# Design review: a minibinder for a bacterial DUF3846 protein

The target is a bacterial DUF3846 domain-containing protein, possibly a single domain of it: MPSGQTKILRTDGTEEIINRKVPWTELETILNCDCFDTVNLHDGHVMLVDDNGIADAKQINHKATDLYHGVCRPGTTFPIVGDVAIVWDEDFA

The starting design is a 66-residue minibinder: MSARERARRYRAAFLRYLRDYLEARALGRPQVSVDELGEEQVLTEKQLARAARRQYRRFLAALAEV

The site centres on a target strand running from F36 to N40. Around it lie the target's acidic D51 and D89, aromatic W24, Y68, F78 and F92, and a loop bearing R73. The binder meets it with two helices and, between them, two strands joined by a loop.

All structures and outcomes here are computed, and none has been confirmed by experiment. Each step mutates the template, meaning the best design so far, and is compared with it.

## 1. D35N and R57E

D35N with R57E versus the template: equivalent predicted binding. In the binder's first strand, N35 gives up the aspartate's hydrogen bond to target Y68 and only grazes that residue. In the second helix, E57 loses contact with target A93. Neither contact appears essential, and the template stands.

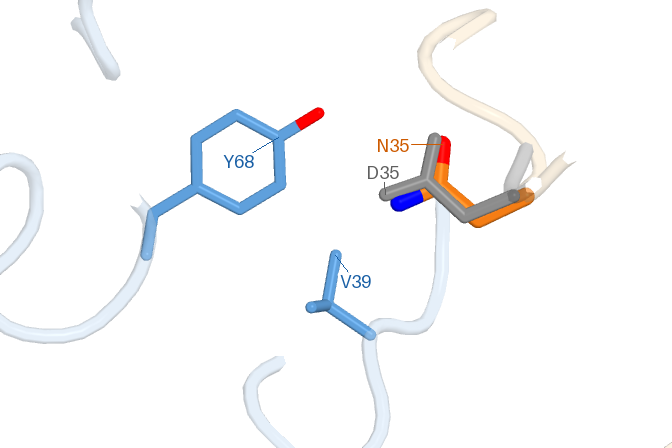
D35N beside target V39 and Y68, with the old side chain gray, the new one orange and the target's residues blue. These views use one predicted model apiece and draw its polar contacts as dashes; the discussion ignores those that don't recur across predictions.

## 2. Q41Y

Q41Y yields a much looser binder in the prediction. Q41, in the binder's second strand, hydrogen-bonds to both the backbone and side chain of target N40 and lies against target V71 and C72. Tyrosine keeps one bond but loses the backbone bond and the C72 contact, while binder Y17 and L43 also part from N40. The ring probably fits poorly where a slender amide sat.

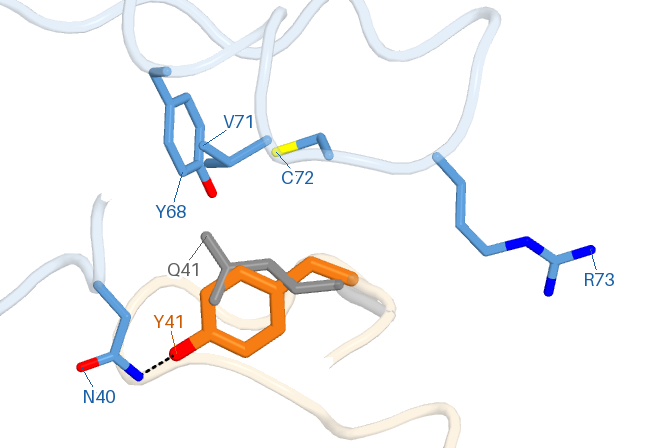
Q41Y among target N40, Y68, V71, C72 and R73.

## 3. E36S

Modelling E36S suggests better binding to the target. The glutamate, in the binder's central loop, hydrogen-bonds to target T38 but holds a negative charge close to target D37. Serine removes that charge and hydrogen-bonds to target D37 and D51, so a likely repulsion gives way to a polar fit. The pose shifts, bringing binder M1 against target D34 and N52. This design becomes the template.

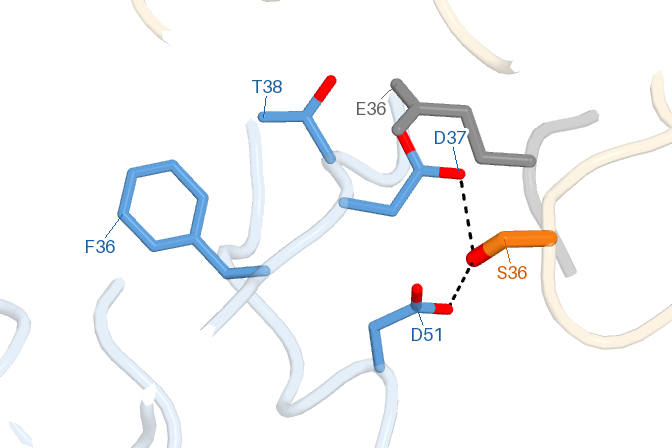
E36S with target F36, D37, T38 and D51.

## 4. R6N and Q41E

Computationally, the binder carrying R6N and Q41E binds less well than the template. R6, in the binder's first helix, forms a salt bridge with target E28 and a hydrogen bond to the backbone of target D34; asparagine merely brushes target C35. E41 still bonds to target N40, though no longer to its backbone. The pose shifts, and either mutation could be responsible.

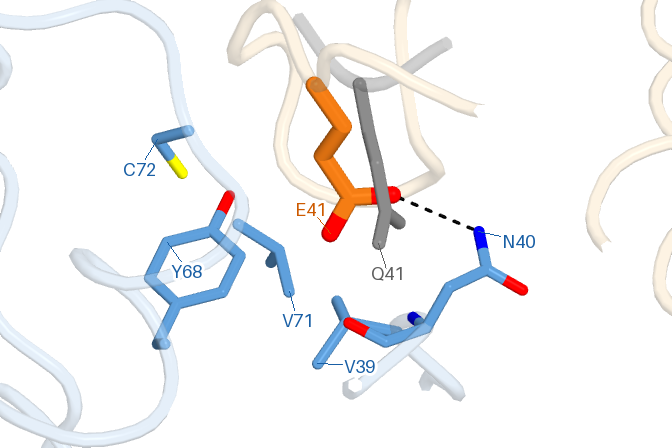
Q41E near target V39, N40, Y68, V71 and C72.

## 5. E40L and R50H

E40L with R50H versus the template: much weaker predicted binding. In the binder's second strand, L40 preserves the backbone pairing with target R73 but cannot form the glutamate's salt bridge to it. In the second helix, H50 touches target D89, whereas arginine bridged to both D89 and E90. The pose shifts, and the lost charge pairs at both ends are a plausible cause.

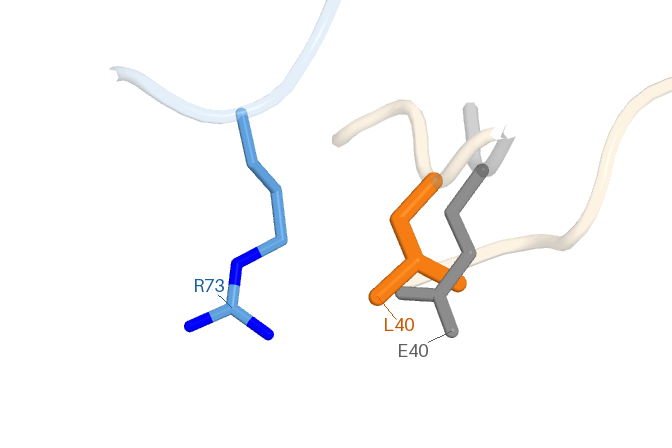
E40L next to target R73.

## 6. R54F and R58V

R54F and R58V together yield a looser binder in the model. Both sit in the binder's second helix. F54 spreads over a hydrophobic patch including target V46, L48 and V87, but sacrifices a salt bridge to target D89 and a hydrogen bond to target T38. V58 touches target F92 and falls short of W24 and F36, which the arginine reached. The added hydrophobic contact apparently does not repay these losses.

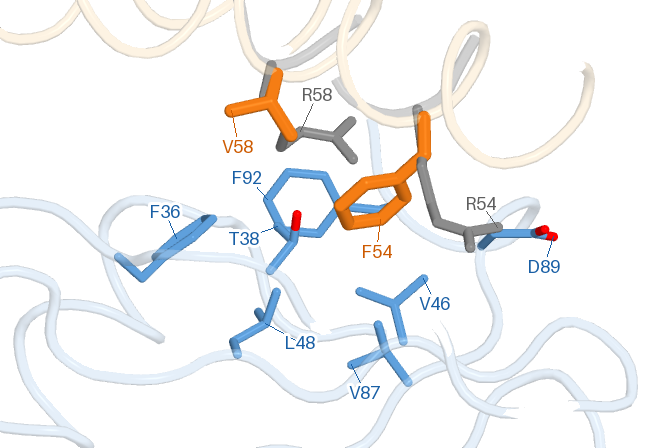
R54F and R58V with target F36, T38, V46, L48, V87, D89 and F92, the old binder laid onto the new pose.

## 7. L37E and R57F

Modelling L37E with R57F suggests far poorer binding. The binder's loop residue L37 rests against the rings of target Y68 and F78. Glutamate loses Y68 and brings a negative charge close to target D37 and D51, while F57 lets go of target A93. Since losing the A93 contact was tolerated in step 1, the misplaced acid is the likelier cause, though it is not tested alone.

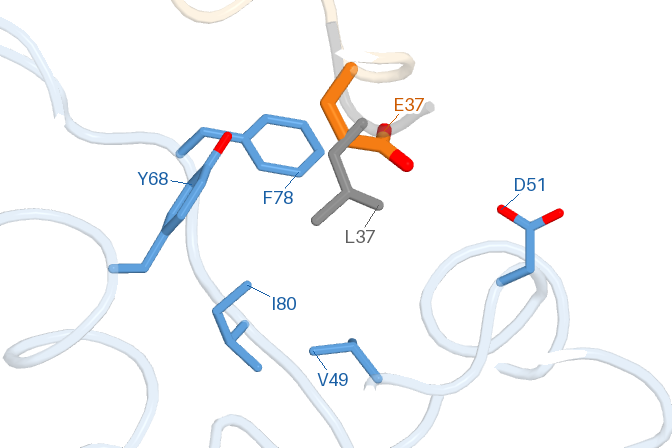
L37E among target V49, D51, Y68, F78 and I80.

## 8. E39Q and Q47H

Computationally, the binder carrying E39Q and Q47H binds comparably to the template. Q39, in the binder's second strand, drops a hydrogen bond to target T76 but still lies against Y68, T76 and F78. H47, in the second helix, touches target N40 as glutamine did. Shape may matter more than charge at binder position 39. The template is unchanged.

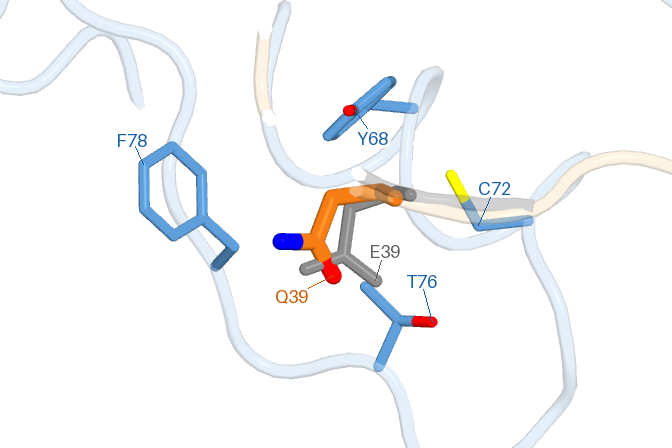
E39Q against target Y68, C72, T76 and F78.

## 9. E40K and R54Y

E40K with R54Y versus the template: far weaker in the prediction. Binder K40 retains the backbone pairing with target R73 but replaces a salt bridge with two neighbouring positive charges. Binder Y54 contacts target T38, V46 and D89 without the arginine's hydrogen bond or salt bridge. Both mutations undo a charge pair, and their shares of the loss cannot be separated.

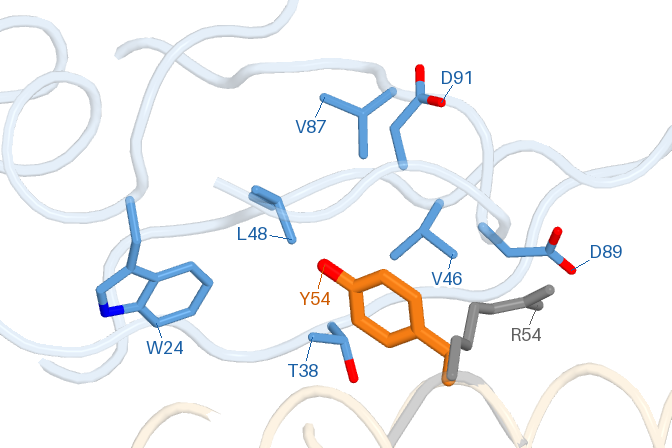
R54Y with target W24, T38, V46, L48, V87, D89 and D91, the old binder laid onto the new pose.

## 10. Q31F

Q31F yields a binder predicted to match the template. Neither side chain at this position in the binder's first strand makes steady contact with the target, so the ring presumably has nothing to offer. A few contacts change elsewhere with no net effect, and the mutation is not kept.

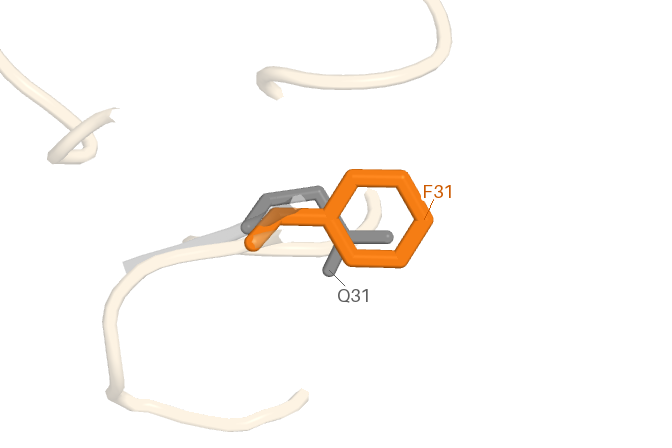
Q31F, with no target residue near enough to be drawn.

## 11. R6N

Modelling R6N alone suggests much poorer binding. Binder N6 hydrogen-bonds to the backbone of target D34 and touches C35, but the salt bridge to target E28 disappears, and binder M1 loses its packing against D34 and C35. This points to a need for a long, positive side chain near E28. The contacts do not explain why the loss was milder alongside Q41E in step 4.

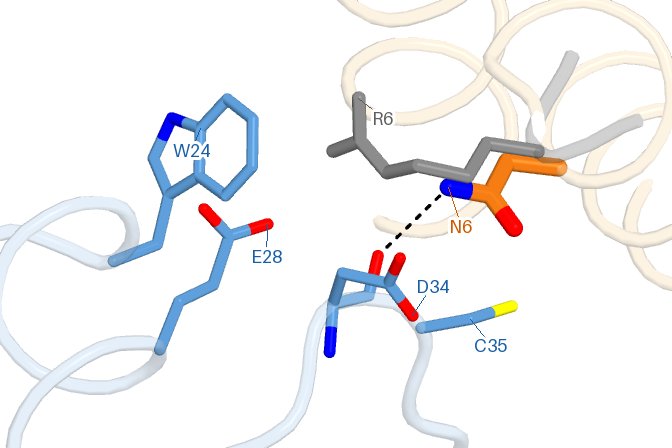
R6N near target W24, E28, D34 and C35.

## 12. R6L and D35Y

Computationally, the binder carrying R6L and D35Y binds far less well than the template. Binder L6 touches target C35 but makes neither of the arginine's polar bonds. Binder Y35 loses the hydrogen bond to target Y68 and finds no steady partner. Given step 11, removing R6 could account for much of the drop, leaving the tyrosine's effect uncertain.

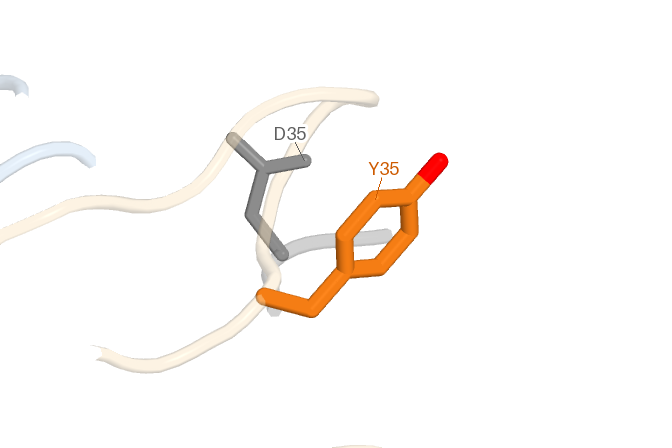
D35Y, with the old binder laid onto the new pose and no target residue close enough to show.

## 13. Q41N and R54Q

Q41N with R54Q versus the template: much weaker modelled binding. The shorter binder N41 bonds to the backbone of target V71 instead of N40. Binder Q54 hydrogen-bonds to target N40 and D89, but loses the salt bridge and the contacts with T38 and F92. The pose shifts. Polarity alone may not replace the original reach and charge, although neither mutation is isolated.

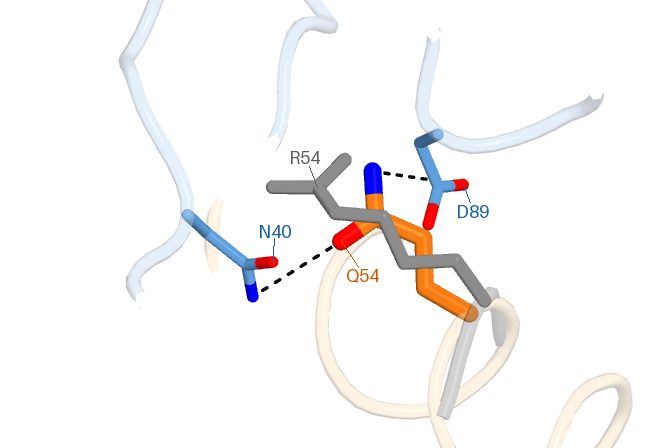
R54Q with target N40 and D89, the old binder laid onto the new pose.

## 14. R9Y

R9Y is predicted to yield a much looser binder. From the binder's first helix, R9 forms a salt bridge with target D51, hydrogen-bonds to N52 and lies against C35. Tyrosine trades all of this for a hydrogen bond to target D37. The pose shifts and binder M1 leaves target D34 and N52, suggesting that the arginine helps seat this end of the helix.

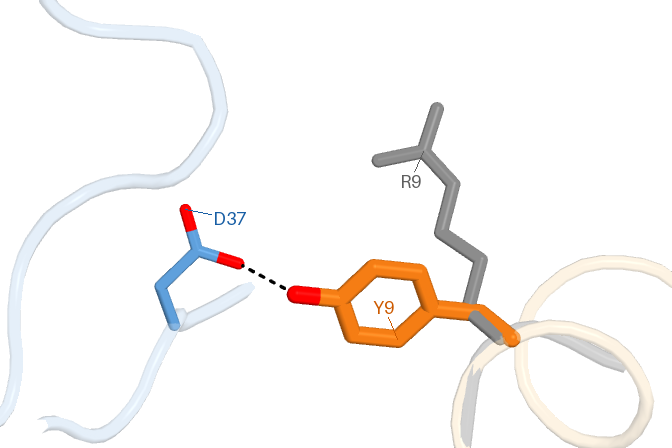
R9Y and target D37, the old binder laid onto the new pose.

## 15. Q55Y and R57I

Modelling Q55Y with R57I suggests poorer binding. In the binder's second helix, Y55 exchanges a hydrogen bond to the backbone of target F36 for bonds to target D37 and T38, while I57 loses target A93. These local changes offer no clear explanation, but binder R6 also loses its salt bridge to target E28, which may contribute.

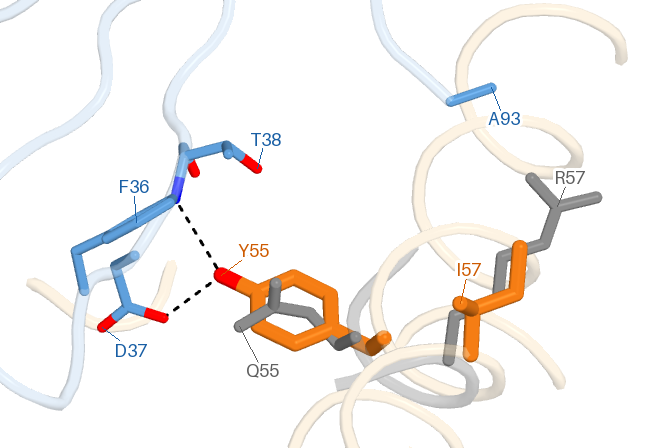
Q55Y and R57I with target F36, D37, T38 and A93.

## 16. R50K and R57M

Computationally, the binder carrying R50K and R57M binds more favorably than the template. Binder K50 keeps the salt bridge to target D89 and releases E90. Binder M57, flexible and unbranched, stays against target A93 without the arginine's hydrogen bond. Between them, binder R54 leaves target T38 and bonds to the backbone of D89 and F92. That rearrangement may explain the gain, and both mutations enter the template.

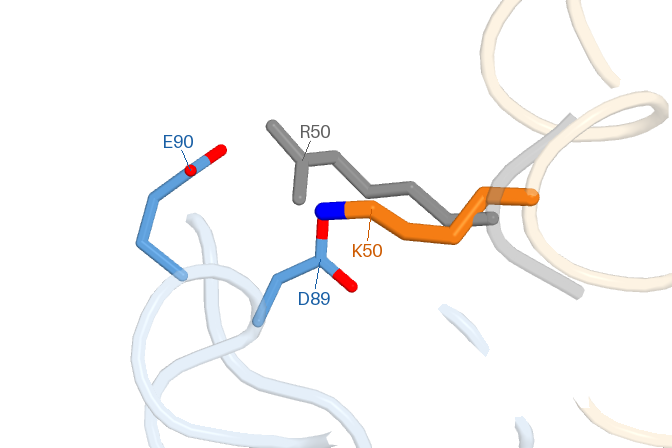
R50K beside target D89 and E90.

## 17. D35V and Q41E

D35V with Q41E versus the template: far weaker predicted binding. Binder V35 loses the hydrogen bond to target Y68, while binder E41 keeps the bond to the backbone of target N40 and adds contact with V39. The larger change is in the binder's loop, where S36 abandons target D37 and bonds to Y68. That displacement is a plausible cause, and either mutation could drive it.

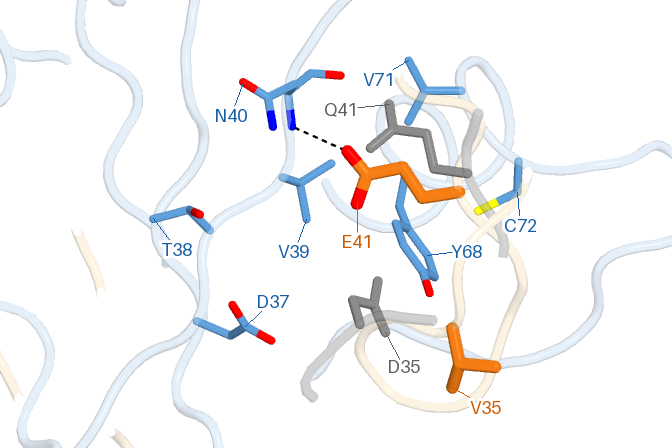
Q41E and D35V with target D37, T38, V39, N40, Y68, V71 and C72.

## 18. R9K and Y10K

R9K and Y10K together yield a looser binder in the prediction. In the binder's first helix, K9 bridges to target D51 but loses C35 and N52. K10 bridges to target D37 and D51, giving up the tyrosine's hydrogen bond to E28. The pose shifts, and binder R6 loses E28 too. The new salt bridges apparently do not make up for the contacts surrendered at E28 and N52.

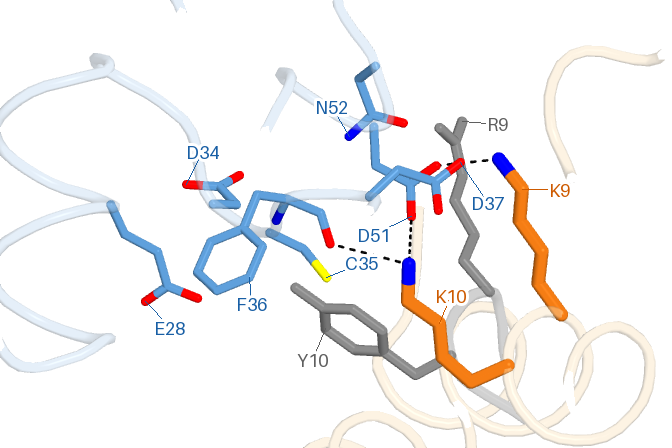
Y10K and R9K among target E28, D34, C35, F36, D37, D51 and N52.

## 19. Y10R and A51K

Modelling Y10R with A51K suggests better binding. Binder R10 forms a salt bridge with target E28, taking over from binder R6, and gives up the tyrosine's contacts with target C35 and F36. In the binder's second helix, A51 had no steady partner, whereas lysine reaches target D37 for a salt bridge and hydrogen-bonds to T38. Both positive charges suit this acidic surface, so either could supply the gain. The pair is carried forward.

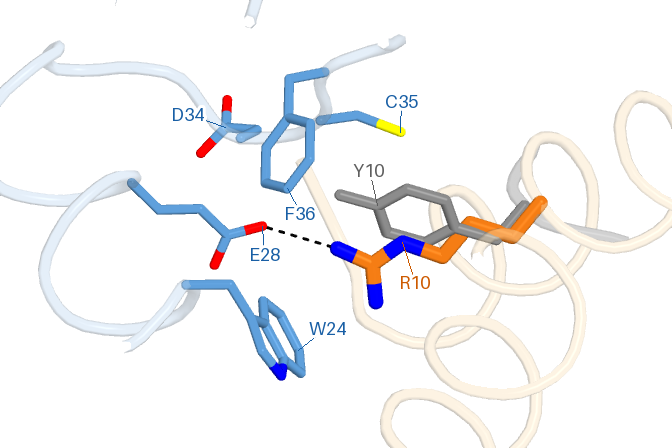
Y10R near target W24, E28, D34, C35 and F36.

## The resulting design

The best design overall carries Y10R, E36S, R50K, A51K and R57M. Its predicted binding is far better than that of the starting design, and its interface is modelled with confidence.

Its sequence is: MSARERARRRRAAFLRYLRDYLEARALGRPQVSVDSLGEEQVLTEKQLAKKARRQYMRFLAALAEV

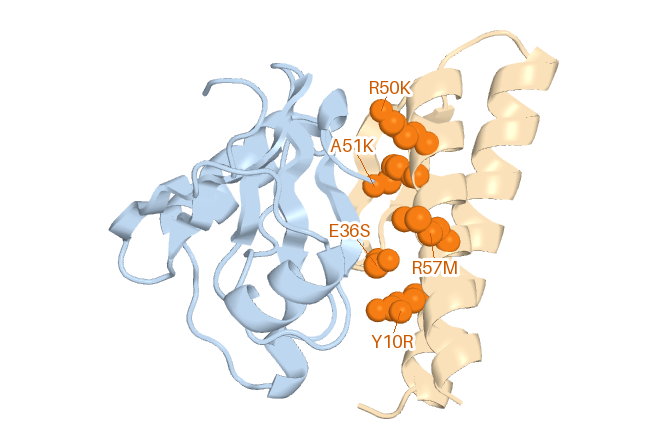
The whole final complex, with the target pale blue, the binder pale orange and the side chains that differ from the start shown as orange spheres.

## What this target wants from a binder

The predictions favor long, positive side chains facing the target's acids: binder R9 at D51, K51 at D37, K50 and R54 at D89, and an arginine at E28. Binder R6 fills that last role in earlier templates, and R10 does so in the final design. Placement seems to matter as well as charge, since lysines at binder positions 9 and 10 together lower predicted binding.

In the binder's central loop, the predictions favor a small, neutral hydrogen-bonding residue at 36, the only gain traced to a single mutation. Beside it, hydrophobic L37 meets target V49, Y68 and F78. The binder's second strand does well with glutamate or glutamine at 39, glutamate at 40 opposite target R73, and glutamine at 41. At the end of the second helix, the long side chains of binder M57 and R58 cover target A93, W24, F36 and F92. Binder position 31 appears tolerant, and conservative changes at 35 and 47 pass in the pairs tested.

The predictions disfavor binder acids near target D37 and D51, tyrosine at binder position 9 or 41, and leaving target E28 without a positive partner. Every design that replaces binder E40 or R54 also fares worse, although each carries a second mutation, so the case for keeping those two is less direct.